# Nanobody mutations at the surface of a PaaI family thioesterase

Target, a PaaI family thioesterase from Sphingomonadales: MAWDLADPDRYNAFLGPLLVRVDDGVARVRMTPEHKHSNLGDNVHGGALLGFMDVALFAAARAFGSLGAGRAVTLDLSSQFIAGGKVGEPLEARIELLRETGRMLFLRGLIVQDSIGTVASFSGTLRKSSGAAG

Starting nanobody (VHH): QVQLVESGGGLVQPGGSLRLSCAASGFTDDWLQETWVRQAPGKGPEWIAVILGDGARPRTDSTKGRFTISRDNAKNTLYLQMTSLKPEDTALYYCAKTVFRGFEFQILYRGPGTQVTVSS

Backbone model:
Amino acid sequence: MAWDLADPDRYNAFLGPLLVRVDDGVARVRMTPEHKHSNLGDNVHGGALLGFMDVALFAAARAFGSLGAGRAVTLDLSSQFIAGGKVGEPLEARIELLRETGRMLFLRGLIVQDSIGTVASFSGTLRKSSGAAG
Amino acid sequence: QVQLVESGGGLVQPGGSLRLSCAASGFTDDWLQETWVRQAPGKGPEWIAVILGDGARPRTDSTKGRFTISRDNAKNTLYLQMTSLKPEDTALYYCAKTVFRGFEFQILYRGPGTQVTVSS
Repeated sequence: MAWDLADPDRYNAFLGPLLVRVDDGVARVRMTPEHKHSNLGDNVHGGALLGFMDVALFAAARAFGSLGAGRAVTLDLSSQFIAGGKVGEPLEARIELLRETGRMLFLRGLIVQDSIGTVASFSGTLRKSSGAAG
Repeated sequence: QVQLVESGGGLVQPGGSLRLSCAASGFTDDWLQETWVRQAPGKGPEWIAVILGDGARPRTDSTKGRFTISRDNAKNTLYLQMTSLKPEDTALYYCAKTVFRGFEFQILYRGPGTQVTVSS
């Protein structure tokens, strides 16, 4: 299946490439926010943080091996914004898989920056698509 | 300048073993996912196994239990230990470093590859 993911005008291109690793059962997903991700106060925009959380849940699920080559949809995402994120420094989402069933993934995470500490907390649920389950 | 260079390929009999090496140089970012990929003539690329931080994970059933990915951090070298080789394992084997983009891990850098040929 070909996804139209190369289109620079789609949201998936907006966050840029992500770095992903898994250490001690925790997925660590990084992006480096740029000026386009900032709010009027020059911190990382709350919408950019939410977008990053959503994509990071999916990246973590794939890194854990929970999706194989398949896809998933976000069923819910709940977040708390704790501190302003700094543009120009990596944001790191640290994500744990709480439970996996045949169709569902339950995850939680923190977004951190070295200079700030905890920027946000979040939790989310992904549903594996029919292709991922097959 | 970044570089990945594979070695250790060659001709081997069915049932034999080989260890492939991938020497990395020039990389300043150690967060890139590392993987072995093979490509047989007339077939698409097959992702063999990956290292994601502190762990190795197989990515294909056809080599499960026979091929093991590992890394020597002191030598900055990625390995693929292959055992119980079959003629179906004949392919060009290359190592790669990847990023996550567009909901997939995508190859950012790869080496030229090392040929493995399994035949009697």

The site centred on the target's L18–D23 strand and a helix bearing F58, A59, R62 and A63. In the starting nanobody, W31 of CDR1 lay against target L19, R21, R28, R30 and E92, while D54 of CDR2 and F100 of CDR3 made backbone hydrogen bonds to target V22 and L18, respectively.

No binding was measured; every structure and effect described here was predicted. Numbering is sequential along each chain, following no antibody scheme, and residues belong to the nanobody unless assigned to the target. The template is the best design at each stage.

## 1. F103L

The prediction for F103L was essentially flat binding, and the template stayed. Leucine at this CDR3 position kept phenylalanine's contacts with target N12 and F58 and its backbone hydrogen bond to target R62, suggesting that the aromatic ring was dispensable.

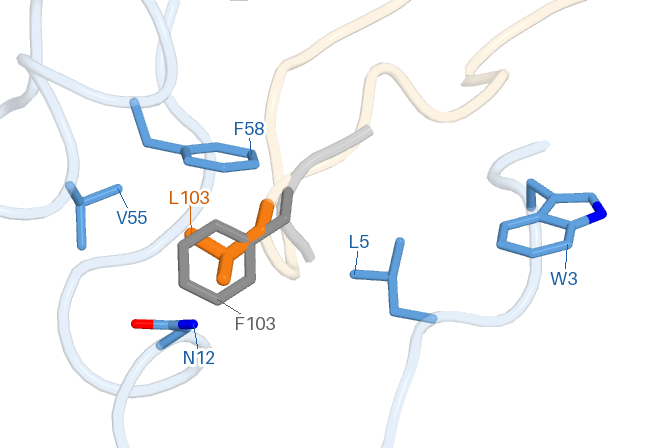
F103L near target N12 and F58, with the old side chain gray, the new one orange and target residues blue. Throughout, dashed lines are the polar contacts of just the one model drawn; a bond that most other predictions lack is treated as absent in the text.

## 2. G53L, R101K, F105M

The G53L/R101K/F105M design looked like a far worse binder than the template in the model and was dropped. G53 had grazed target R21–D23, R101 had rested on target P17, and F105 on target V20 and R62. The mutant could not be placed reliably, leaving the cause unresolved.

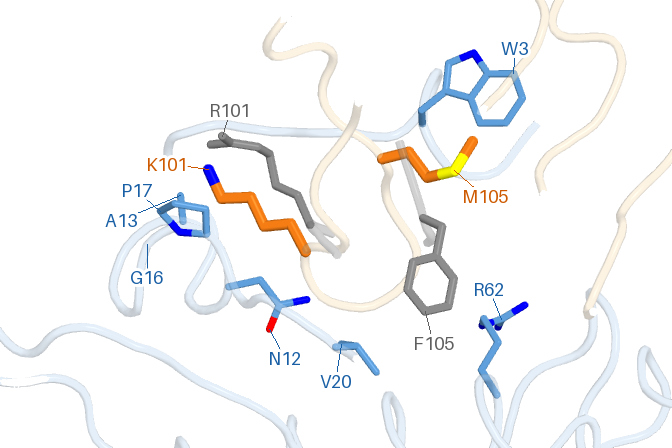
F105M and R101K near target P17, V20 and R62.

## 3. G55R, R101Y

With G55R and R101Y, affinity was expected to increase, and both entered the template. R55 reached target V22, where glycine had made no lasting contact. Whereas R101 had met only target P17, Y101 lay among target L5, A6, N12, A13, G16 and P17, hydrogen bonding to the target backbone at A6 and A13. A broad ring with a polar tip plausibly suited this surface, although either mutation could have supplied the gain.

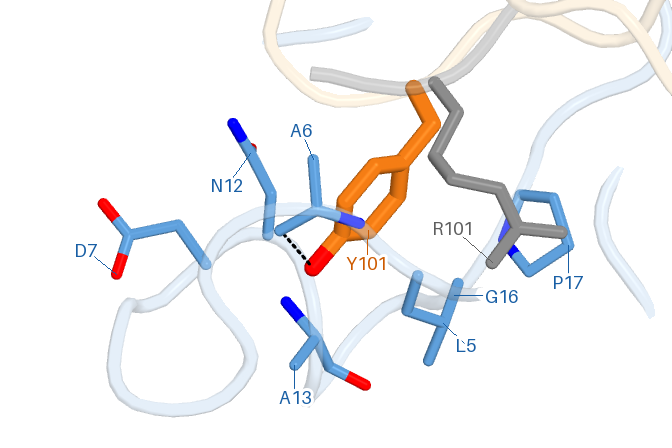
R101Y among target L5, A6, N12, A13, G16 and P17.

## 4. R55G, Y101R, I107F

For R55G, Y101R and I107F, the predicted outcome was a large loss of affinity, and none was kept. The two reversions removed the contact of position 55 with target V22 and left position 101 with only target P17. In CDR3, I107 had brushed target W3; F107 lay against target M1 and W3, and P45 also reached that tryptophan. These additions apparently did not compensate.

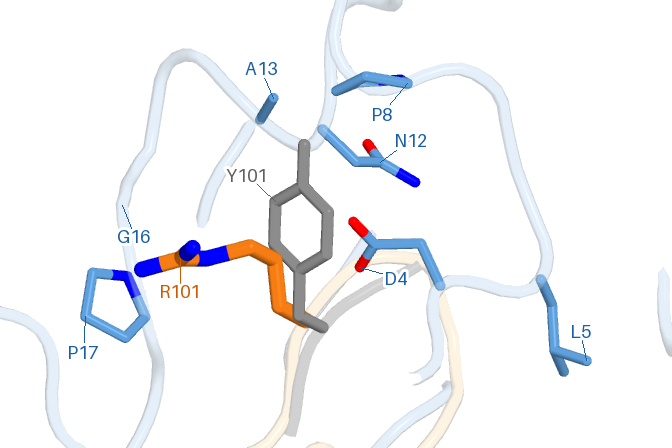
Y101R near target L5, N12, A13 and P17.

## 5. W31N, G53E, R57W

W31N, G53E and R57W greatly weakened predicted binding and were discarded. No dependable complex emerged. Asparagine probably could not cover the surface that W31 had occupied, glutamate may have crowded target R21–D23, and R57W removed an arginine that had hydrogen bonded to the backbone of target A63 and F64. Their effects could not be separated.

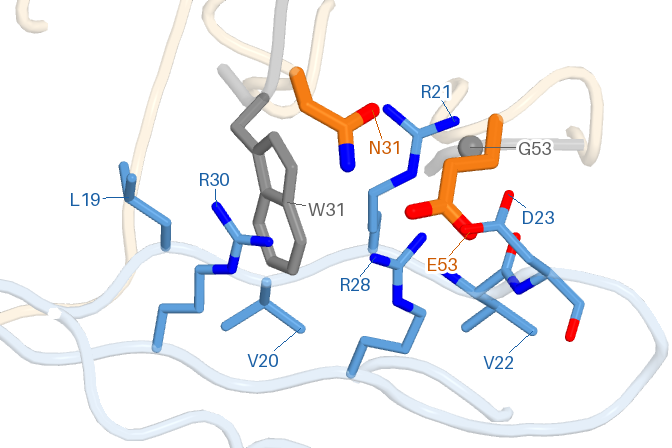
W31N and G53E, overlaid on the earlier design's pose, near target L19, R21, D23, R28 and R30.

## 6. R57G

The computed call for R57G was that binding went down, so arginine stayed. Glycine lost the hydrogen bonds to target A63 and F64, and both L52 and D54 lost their backbone pairing with target V22, although D30 gained a salt bridge to target R21. A side chain at 57 may therefore have helped hold CDR2 against the strand.

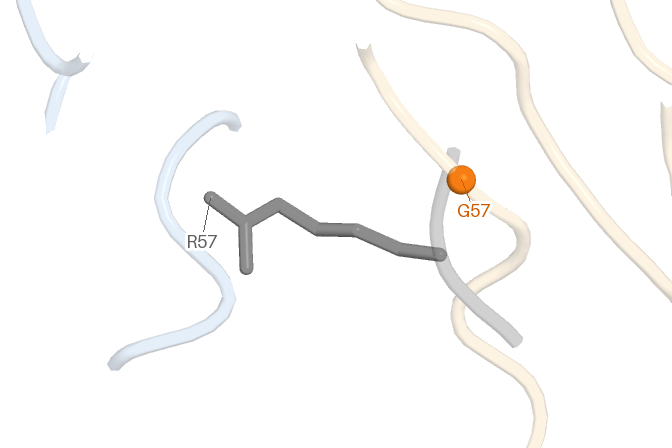
R57G, with the old binder overlaid on the new pose and no target residue near enough to draw.

## 7. F103G, F105D, Q106R

The F103G/F105D/Q106R design was modelled as a far better binder than the template and replaced it. D105 exchanged phenylalanine's packing against target V20 and R62 for a salt bridge with that arginine. Where Q106 had skimmed target W3, R106 lay along target W3 and L5 and hydrogen bonded to the backbone of target D4. G103 gave up contacts with target F58 and R62. Charge pairing and a hold on the target's N-terminus may have outweighed this and scattered losses elsewhere, but no mutation was tested alone.

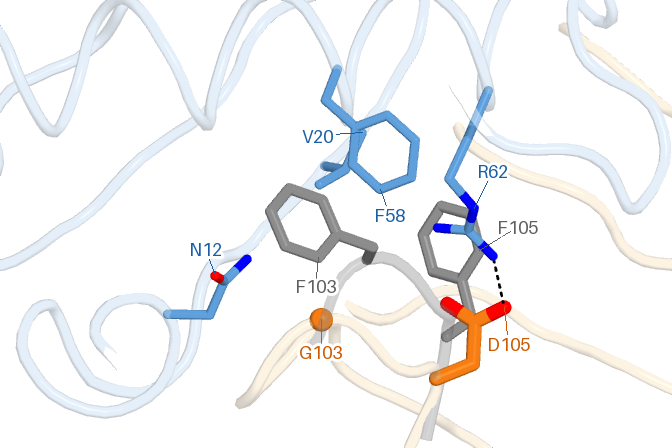
F103G and F105D near target N12, V20, F58 and R62.

## 8. W31E, L52V, D105Y

Given W31E, L52V and D105Y, affinity was expected to fall steeply, and the template stood. The mutations removed the broad W31 ring, shortened the side chain touching target A63, and eliminated the D105 charge paired with target R62. Any could have mattered, as the model found no convincing binding arrangement.

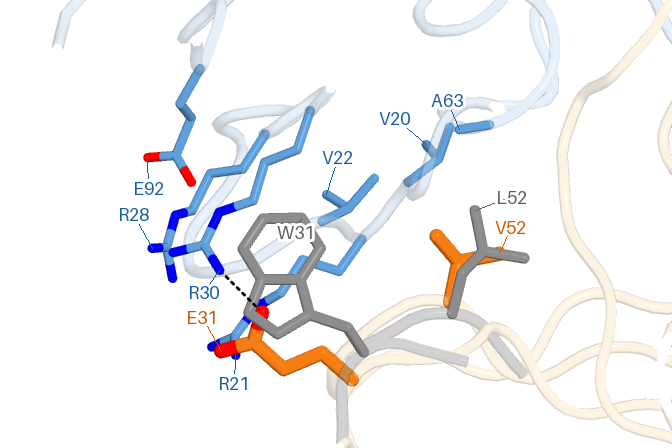
W31E and L52V near target R21, V22, R28, R30 and A63.

## 9. G53V, R55F, F100D

The predicted result of G53V, R55F and F100D was a large loss of affinity, so they were rejected. D100 kept the backbone bond to target L18 and formed a salt bridge with target R62, but lost the ring's packing against target L18, F58 and A59. A carboxylate was probably ill suited to that nonpolar patch. V53 pressed on target R21, F55 shifted from target V22 to target A63 and F64, and CDR2 lost its backbone pairing with the strand, another possible cause.

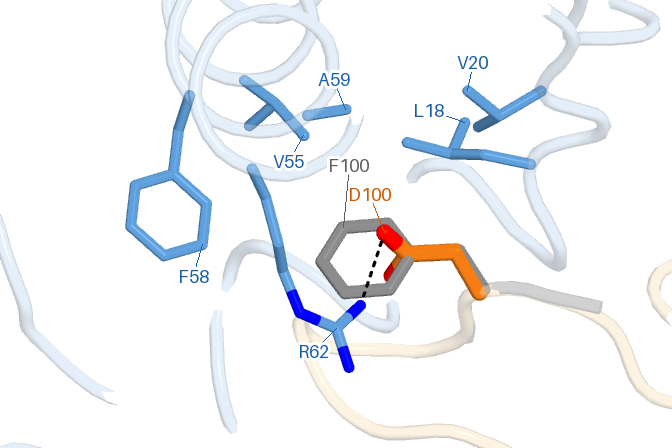
F100D among target L18, V20, F58, A59 and R62.

## 10. L52Y, R57V

L52Y and R57V strengthened predicted binding and were carried forward. Y52 preserved leucine's backbone bond to target V22 and contact with target A63, while reaching target V20 and R21. V57 touched target A63 and G65, whereas R57 by then had touched only the latter. Together they appeared to fill more of the space between strand and helix.

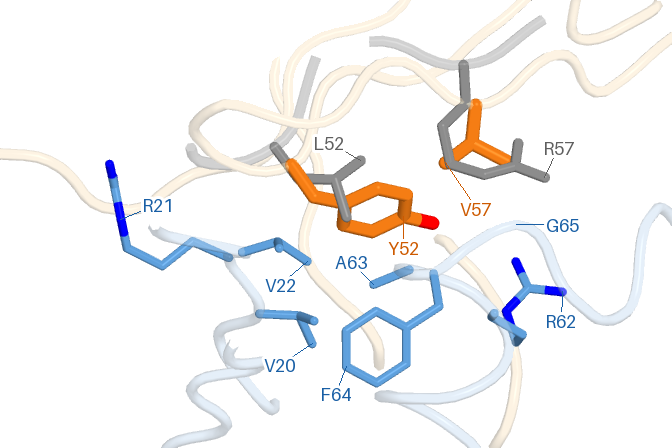
L52Y and R57V near target V20–V22 and A63–G65.

## 11. V57H, Y101I

For V57H with Y101I, the forecast was lower binding, and neither was adopted. H57 kept valine's contacts and added target F64, plus hydrogen bonds to the backbone of target A63 and G65. I101 retained target W3, L5, G16 and P17 but lost target A13. Tyrosine's longer reach may have mattered, or burying a polar histidine may have cost more than its bonds returned.

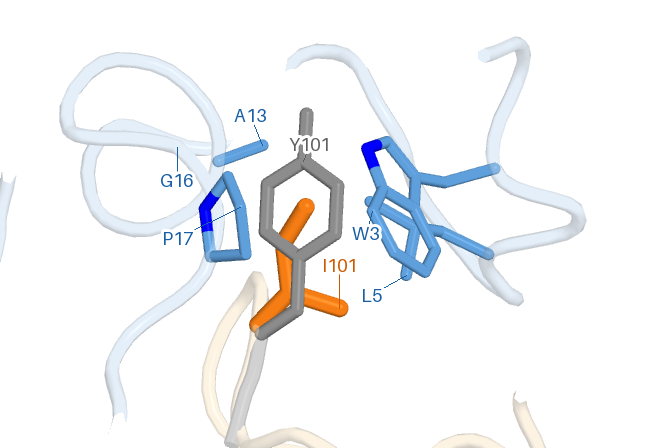
Y101I among target W3, L5, A13, G16 and P17.

## 12. Y52H, G53E

The Y52H/G53E design appeared, by computation, to bind far worse than the template and was set aside. E53 formed a salt bridge with target R21 but also approached the negative charge of target D23. H52 still touched target V20 and A63, yet both it and D54 lost their backbone bonds to target V22. Disrupted strand pairing probably outweighed the new charge attraction.

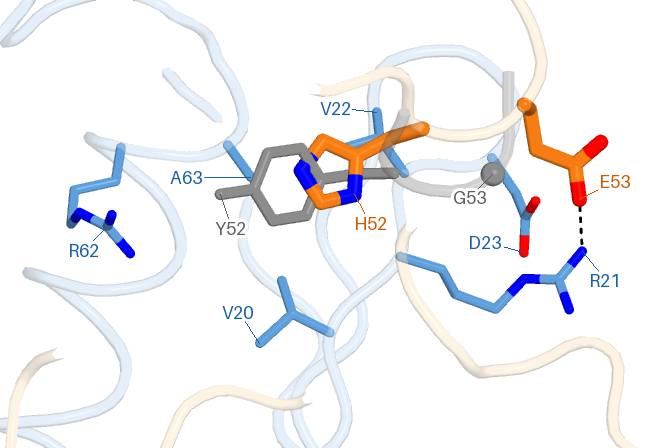
Y52H and G53E near target V20–D23 and A63.

## 13. Q33A

With Q33A, affinity was predicted to rise, and the mutation joined the template. This CDR1 glutamine had only grazed target L18 and V20, and alanine remained marginally in touch with the latter. The contacts did not explain the gain; removing a polar group beside a nonpolar patch was one possibility.

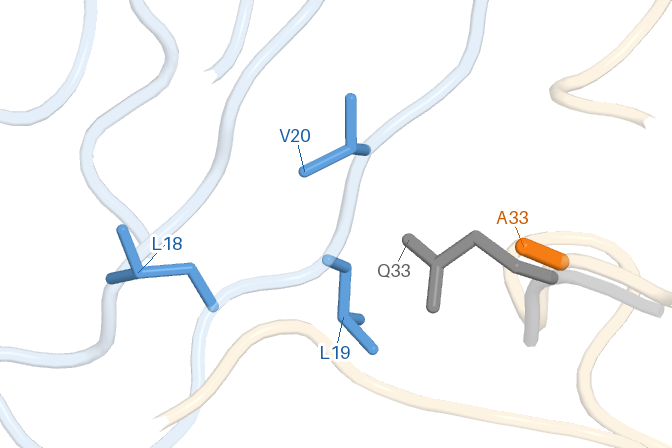
Q33A beside target L18, L19 and V20.

## 14. R55W, F100I

The computed outcome of R55W and F100I was a large drop in affinity, leaving the template in place. W55 preserved arginine's interactions and added packing against target G25 and F64. I100 kept its backbone bond but no longer packed against target L18, F58 or R62. Y101 and R106 also lost contacts with the target's N-terminus, suggesting that the F100 ring had helped seat CDR3, although W55 could have contributed.

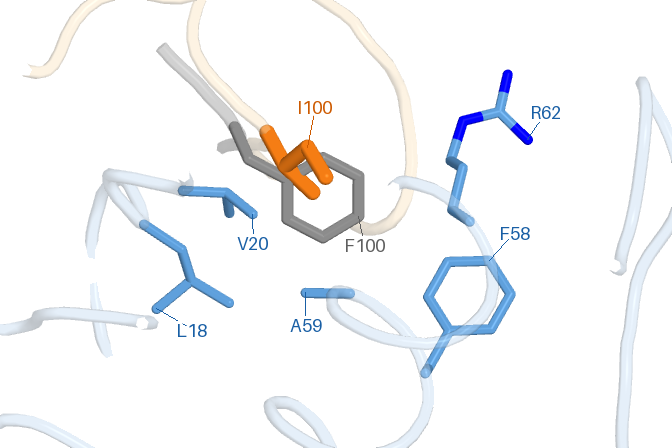
F100I among target L18, V20, F58, A59 and R62.

## 15. V99I

V99I left predicted binding about unchanged and was not retained. Valine in CDR3 had touched target W3 and P17; isoleucine touched only the tryptophan, which R106 no longer reached. The extra methylene seemed to offer no net advantage.

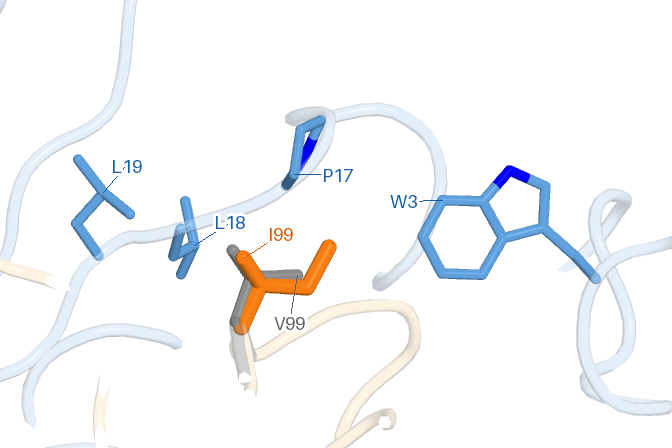
V99I near target W3 and P17.

## The final design and what the predictions favored

Design 13 was the best overall, with a confidently modelled interface and far better predicted binding than the start. It carried Q33A, L52Y, G55R, R57V, R101Y, F103G, F105D and Q106R.

Final sequence: QVQLVESGGGLVQPGGSLRLSCAASGFTDDWLAETWVRQAPGKGPEWIAVIYGDRAVPRTDSTKGRFTISRDNAKNTLYLQMTSLKPEDTALYYCAKTVFYGGEDRILYRGPGTQVTVSS

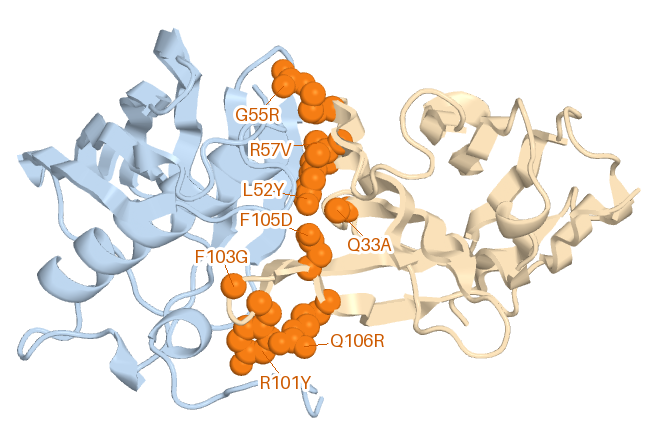
The final complex, with the target pale blue, the binder pale orange and side chains that differ from the start as orange spheres.

The predictions favored a binder that paired its backbone with the target strand, through Y52 and D54 at target V22 and F100 at target L18. Aromatic side chains surrounded this pairing: W31 against the target's arginine-rich patch, Y52 and F100 between strand and helix, and Y101 by target A13 and P17. The preferred design also placed an acid at 105 opposite target R62, arginine at 106 along the target's N-terminus, and R55 and V57 near the helix end. Most of these preferences were inferred from combined mutations.

Single mutations favored alanine over glutamine at 33 and argued against glycine at 57, while conservative changes at 99 and 103 made little difference. Every design that replaced W31, G53 or F100 was predicted to bind far worse, though always alongside other mutations. The predictions thus favored keeping those three residues and avoiding new salt bridges that came at the expense of strand pairing or aromatic packing.